Engineer: The target is a DUF2508 domain-containing protein from Bacillaceae.

Target sequence: MVEILDEFDEFLERRKQKKELERSIKDDLEADEKFYKKYLERCNHIESLSEEHIKLKDVLEDCFDGKANKALRQRLEKNILLLKGIERSYVILRESIRVRGGWW

Starting minibinder: NTKIKADKAKEVIDLLRPMFSLAVKTLKTSPNKKSKPNKQIFKILLDIFLTLKDILDAIDDDDDDGDEALEEIEDFIEEAYKPIVDLAKARLKS

In silico complex, binder last:
């Protein structure tokens, strides 16, 4: 009698531990998915921001003459270079995340 | 130095709006607000306002259409005020 009750208690505890582990794995996968989606959104915004800088620089070439316009275009060029550097760093990480995401 | 025509000023301001929006969105989605890339994007956000000021200073007072460009700058600043304050508060708390 007592040995049978102990076997039932062990069975129930194993099922509880399994369900807790399964919940923990699911929570980890959901956290990874949220991070991946935010990462892609940020990469897209940085790429678009670089493209808008290029458009503005091109518009300014014939807008007005002088030191102010030259300084504006130089500032935009510096920012384009900064954004391109950030983009290159994100391309490497994005490809790593995409390969992992493709498993699912 | 040389003044900017109102229609060109409005074209520049219209390009600054999506640049501002993209910079704010990038800063809001950053997981680490003190990272080097995030600090660089914040500096770019400030450079957008420097560009807006340069356009404001270049508008010709004698241009009859200049008032429309000034109104667009005022609207831009009013719309940008809250996002900028929210970003500054978040940075101070971090």
């Amino acid at each position: 009698m007592v040995e049978i009750l102990d076997e039932f208690d062990e069975f129930l505890e194993r099922r509880k531990q399994k369900k807790e582990l399964e919940r923990s794995i699911k929570d980890d996968l959901e956290a990874d998915e949220k991070f991946y989606k935010k990462y892609l959104e940020r990469c897209n915004h940085i790429e678009s921001l670089s493209e808008e800088h290029i458009k503005l620089k091109d518009v300014l070439e014939d807008c007005f003459d002088g030191k102010a316009n030259k300084a504006l275009r130089q500032r935009l060029e510096k920012n384009i270079l900064l954004l391109k550097g950030i983009e290159r760093s994100y391309v490497i990480l994005r490809e790593s995340i995409r390969v992992r995401g493709g498993w699912w | 130095n040389t003044k900017i025509k109102a229609d060109k000023a409005k074209e520049v301001i219209d390009l600054l709006r999506p640049m501002f929006s993209l910079a704010v969105k990038t800063l809001k989605t950053s997981p680490n607000k003190k990272s080097k890339p995030n600090k660089q994007i914040f500096k770019i956000l400030l450079d957008i306002f420097l560009t807006l000021k340069d356009i404001l200073d270049a508008i010709d007072d004698d241009d009859d259409d200049g008032d429309e460009a000034l109104e667009e700058i005022e609207d831009f600043i009013e719309e940008a005020y809250k996002p900028i304050v929210d970003l500054a508060k978040a940075r101070l708390k971090s």

All structures and binding outcomes here are computed predictions, not laboratory measurements.

If I introduce T2N/D47L into the binder, does predicted binding go down?

Analyst: Yes, it drops sharply, and no reliable complex emerges. Binder T2, in the opening loop, rests against target D65. Binder D47, on helix 2, lies against target R75 and hydrogen-bonds to N79. Leucine cannot make that bond, a plausible cost, though either mutation could be responsible.

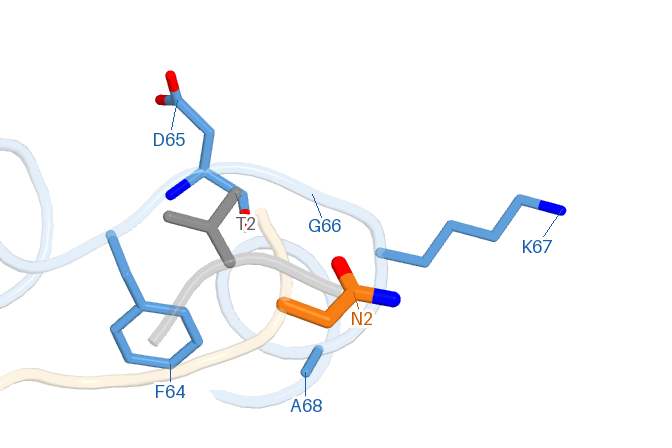
T2N beside target F64, D65 and G66, with the old side chain gray, the new one orange and target residues blue. Dashes in these pictures mark polar contacts in a single prediction; the text follows the consensus of the predictions, so the two can differ.

Engineer: Might the T26S/I44W variant be expected to bind more poorly?

Analyst: Yes, far more poorly, with no dependable pose. Binder T26, on helix 1, touches target R42 and I46, while I44, on helix 2, sits against target N79 and L83. Serine gives up a methyl group, and tryptophan may be too large for isoleucine's space.

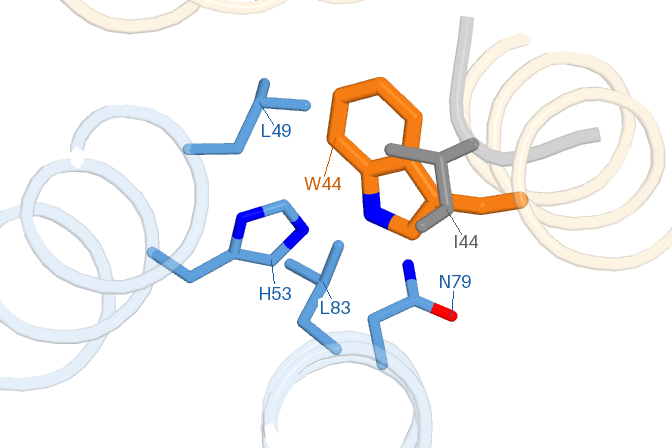
I44W with target L49, H53, N79 and L83.

Engineer: Is T26W/D47A expected to increase affinity?

Analyst: No; a large decrease is expected, and the binder's placement becomes uncertain. Tryptophan could crowd target R42 and I46, while alanine cannot hydrogen-bond to target N79. The two effects cannot be separated.

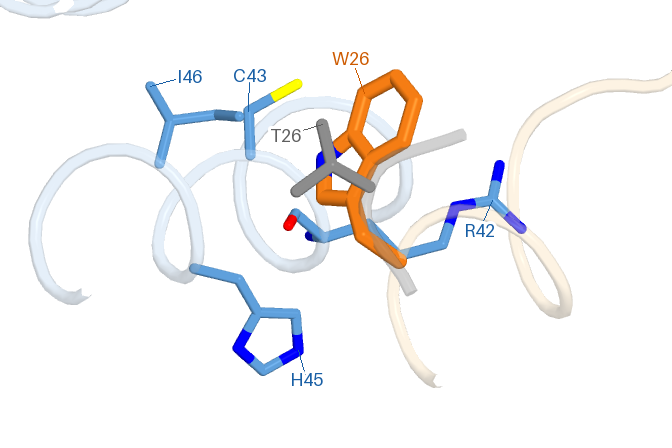
T26W with target R42, C43, H45 and I46.

Engineer: What consequence does D64P have?

Analyst: Predicted binding becomes stronger, and this variant becomes the incumbent, the design that further mutations build on. Binder position 64, on helix 3, has no consistent target contact before or after, so contacts do not explain the gain. Proline might restrain the backbone in this aspartate-rich stretch.

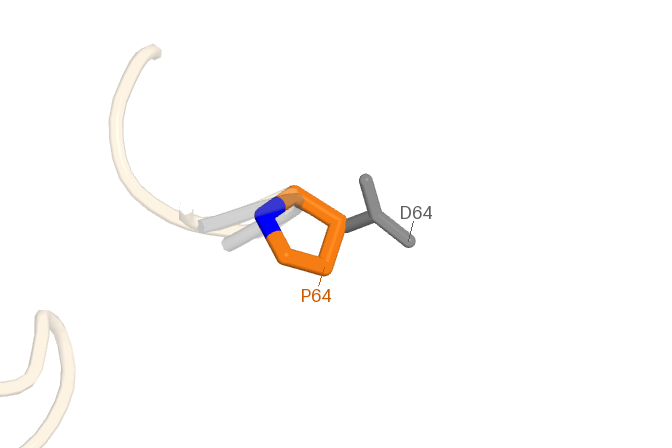
D64P, with no target residue near enough to draw.

Engineer: What does M19K/D47S do to affinity?

Analyst: It greatly reduces predicted affinity and leaves no trustworthy pose. Binder M19, on helix 1, nestles against target E52, H53 and L56, where lysine's charge may be awkward to bury. Serine may be too short to reach target N79. Each D47 replacement so far fares badly, but always alongside another mutation.

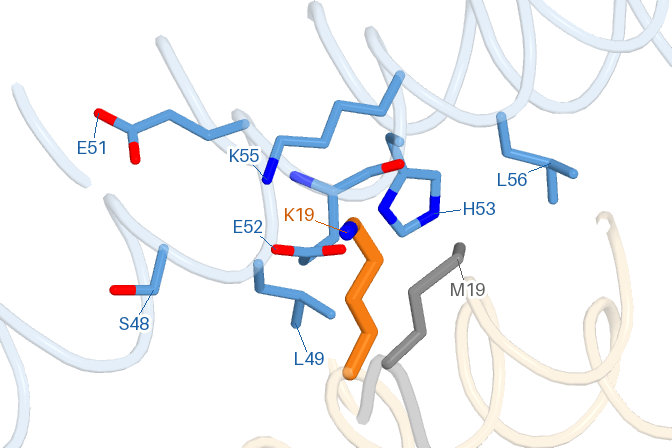
M19K overlaid on the earlier design's pose, with target L49, E52, H53 and L56.

Engineer: If I introduce A23M/L50Y, does predicted binding go down?

Analyst: Yes, steeply, with no convincing complex. Binder A23, on helix 1, only grazes target L49, and L50, on helix 2, leans on target R75. Both replacements are larger and might disturb the interface or the binder's own packing.

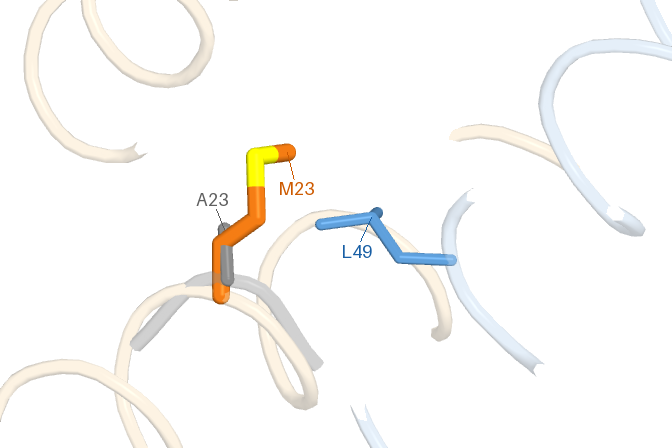
A23M overlaid on the earlier design's pose, with target L49.

Engineer: Might L15I/T51Y be expected to bind more poorly?

Analyst: No; it should bind better, and it becomes the incumbent. On binder helix 2, T51 touches target L72 and hydrogen-bonds to R75. Tyrosine trades that bond for bonds to target H53 and N79, while packing against H53, L72, R75 and L76. A ring tipped with a hydroxyl seems well suited to this partly greasy, partly polar patch.

On helix 1, binder I15 keeps leucine's contacts with target K55, L56 and V59 and adds E52, although binder L16 slips away from target L56. The tyrosine is the more obvious explanation, but the gain belongs to the pair.

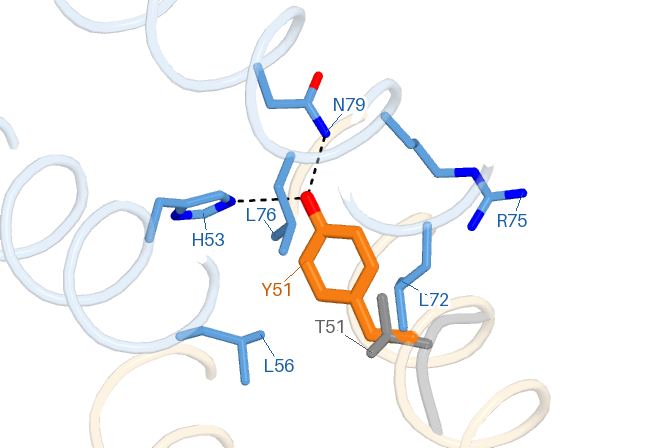
T51Y with target H53, L72, R75, L76 and N79.

Engineer: Is K8V/P31Q/Y51N expected to increase affinity?

Analyst: No; a large decrease is expected, and the binder adopts a different pose. Position 8, on helix 1, leaves target C63 and just brushes Y90. Loop position 31 loses target R42. Binder N51 lies against target L49, with all the tyrosine's contacts gone. Losing the ring may unseat the binder, but the other mutations could contribute.

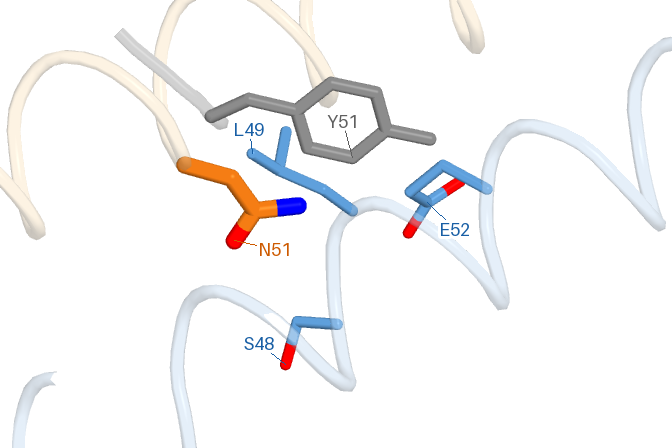
Y51N with target S48, L49 and E52, the old binder overlaid on the new pose.

Engineer: What consequence does V12I have?

Analyst: Essentially none; predicted binding is unchanged and the incumbent stays. Binder position 12, on helix 1, keeps target L56 and reaches V59, but binder I15 loses V59. The extra carbon seems merely to shift that contact between neighbors.

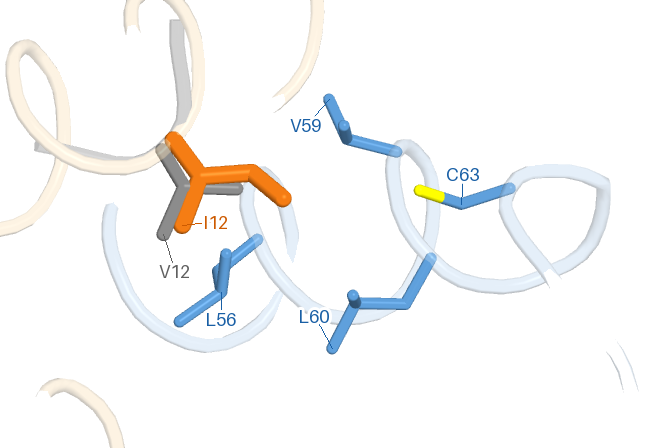
V12I with target L56, V59, L60 and C63.

Engineer: What does L16A/A23Y do to affinity?

Analyst: It cuts predicted affinity severely, leaving no reliable pose. These helix 1 residues make only glancing contact, binder L16 with target L56 and binder A23 with target L49. Alanine could leave a cavity in the binder, and tyrosine could overcrowd it. Both enlargements of A23 fare badly, hinting at limited room, though neither comes alone.

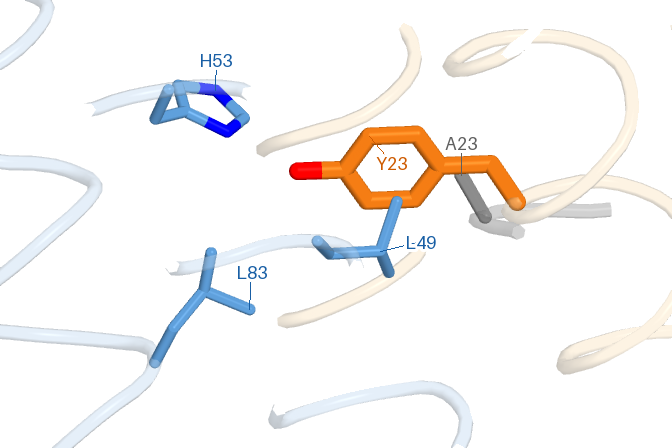
A23Y with target L49, H53 and L83.

Engineer: If I introduce T26I, does predicted binding go down?

Analyst: No, it holds steady, and the incumbent keeps its threonine. Binder I26 retains target I46 and adds H45 and L49. The site apparently accepts a hydrophobic side chain near threonine's size, but the extra contact brings no clear benefit.

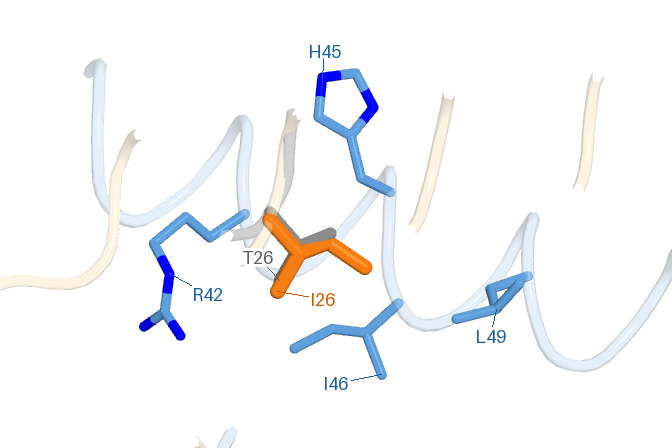
T26I with target R42, H45, I46 and L49.

Engineer: Might P18R be expected to bind more poorly?

Analyst: No; binding should be similar, so the incumbent stands. Binder P18, on helix 1, hardly reaches target E52. Arginine packs against it and forms a salt bridge, but also approaches the positive target K55. Elsewhere, binder K8 gains target V59 as I15 loses it, and binder Y51 loses its bond and packing with target H53. These gains and losses may cancel.

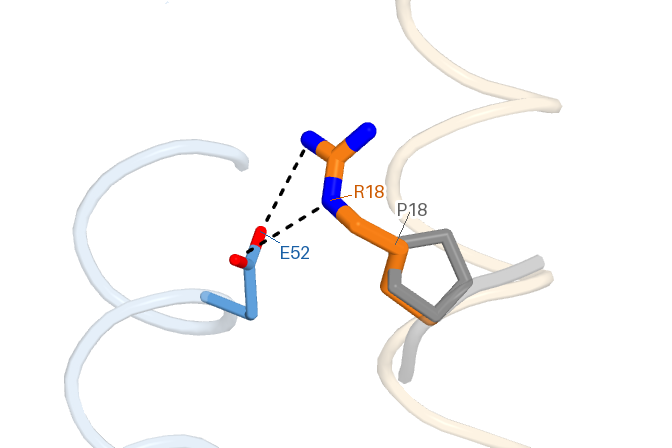
P18R with target E52.

Engineer: Is K5P/P18R/A58M expected to increase affinity?

Analyst: Yes, an increase is expected, making this the incumbent. Binder A58, on helix 2, touches only target F64, whereas methionine extends to A68 and L72 too, a flexible hydrophobic chain on a hydrophobic patch. Binder loop position 5, previously without steady contact, now meets target C63. Binder R18 again pairs with target E52, near K55.

Binder L16 regains target L56, and binder I55 gains target L72. Meanwhile, binder N1 loses a backbone hydrogen bond to target D65, I4 loses target C63, and I15 loses target V59. Since P18R alone is neutral, the gain probably involves K5P, A58M or both.

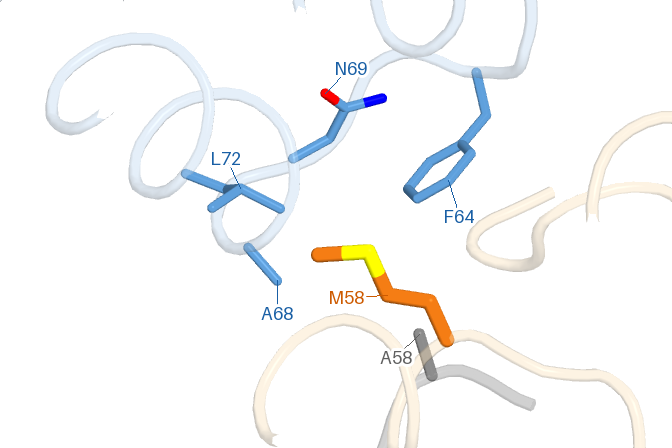
A58M with target F64, A68, N69 and L72.

Engineer: What consequence does T29S have?

Analyst: Predicted binding is about the same, and the incumbent remains. At the end of binder helix 1, either residue touches target R42 and hydrogen-bonds to it through the backbone, so threonine's methyl appears dispensable.

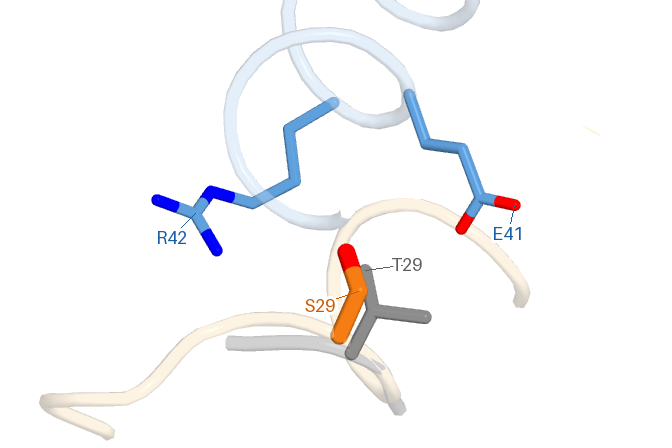
T29S with target E41 and R42.

Engineer: What does L16R/M19L/T26S do to affinity?

Analyst: It reduces predicted affinity, so the variant is set aside. Binder R16 has no steady contact, and L19 keeps target L49, E52 and H53, but both positions lose target L56. Binder S26 only skims target R42, H45 and I46.

Elsewhere, binder T29 loses its backbone bond to target R42, while S30 gains a bond there and A23 settles against target L49. Binder I4 moves from target F64 to C63, which binder P5 leaves. Weaker hydrophobic cover of target L56 is a plausible cause, but no mutation is isolated.

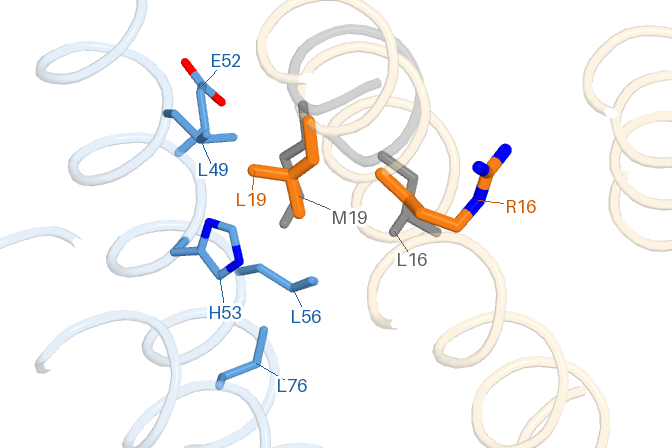
M19L and L16R with target L49, E52, H53, L56 and L76.

Engineer: If I introduce D75A, does predicted binding go down?

Analyst: No, it holds steady, and the mutation is not kept. Binder position 75, on helix 3, has no lasting target contact either way, which fits its charge mattering little.

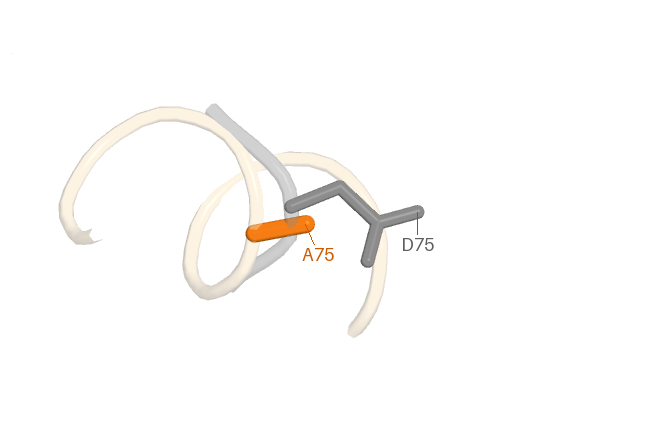
D75A, with no target residue near enough to draw.

Engineer: Which design comes out best overall?

Analyst: The one carrying K5P/L15I/P18R/T51Y/A58M/D64P. It has a confidently modelled interface and is predicted to bind far better than the start.

Final sequence: NTKIPADKAKEVIDILRRMFSLAVKTLKTSPNKKSKPNKQIFKILLDIFLYLKDILDMIDDDDPDGDEALEEIEDFIEEAYKPIVDLAKARLKS

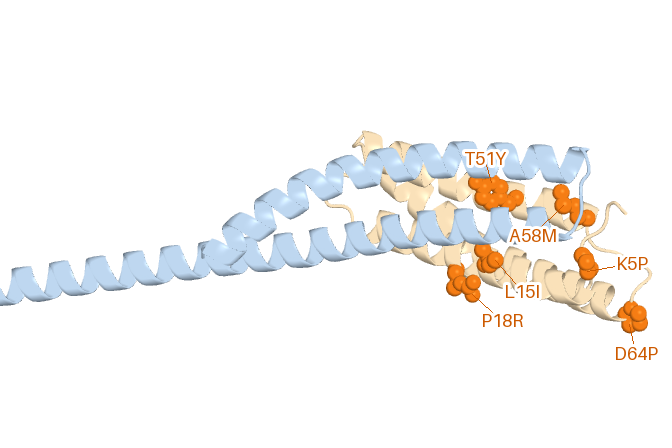
The whole final complex, target pale blue and binder pale orange, with side chains that differ from the start as orange spheres.

Engineer: What does this target want from a binder?

Analyst: The predictions favor two helices providing hydrophobic cover with well-placed polar groups. On binder helix 1, nonpolar V12, I15, L16 and M19 surround target L56, while M19 and L22 cover target L49. Position 26 accepts threonine or isoleucine, and position 29 threonine or serine.

On binder helix 2, I41 and I44 supply aliphatic packing near target L83 and I86. Y51 offers a ring to target L72 and L76 and hydrogen bonds to H53 and N79. Binder D47 also bonds to target N79, and D54 pairs with target R75. Hydrophobic M58 and loop residues I4 and P5 cover the region around target C63 and F64. Proline at binder position 64 helps for reasons the contacts leave open.

The predictions caution against bulky residues at binder positions 23, 26, 44 and 50, charges at 16 and 19, and replacing D47 or Y51, though all these warnings come from combined mutations. Extra contacts alone, even a salt bridge, do not guarantee better predicted binding.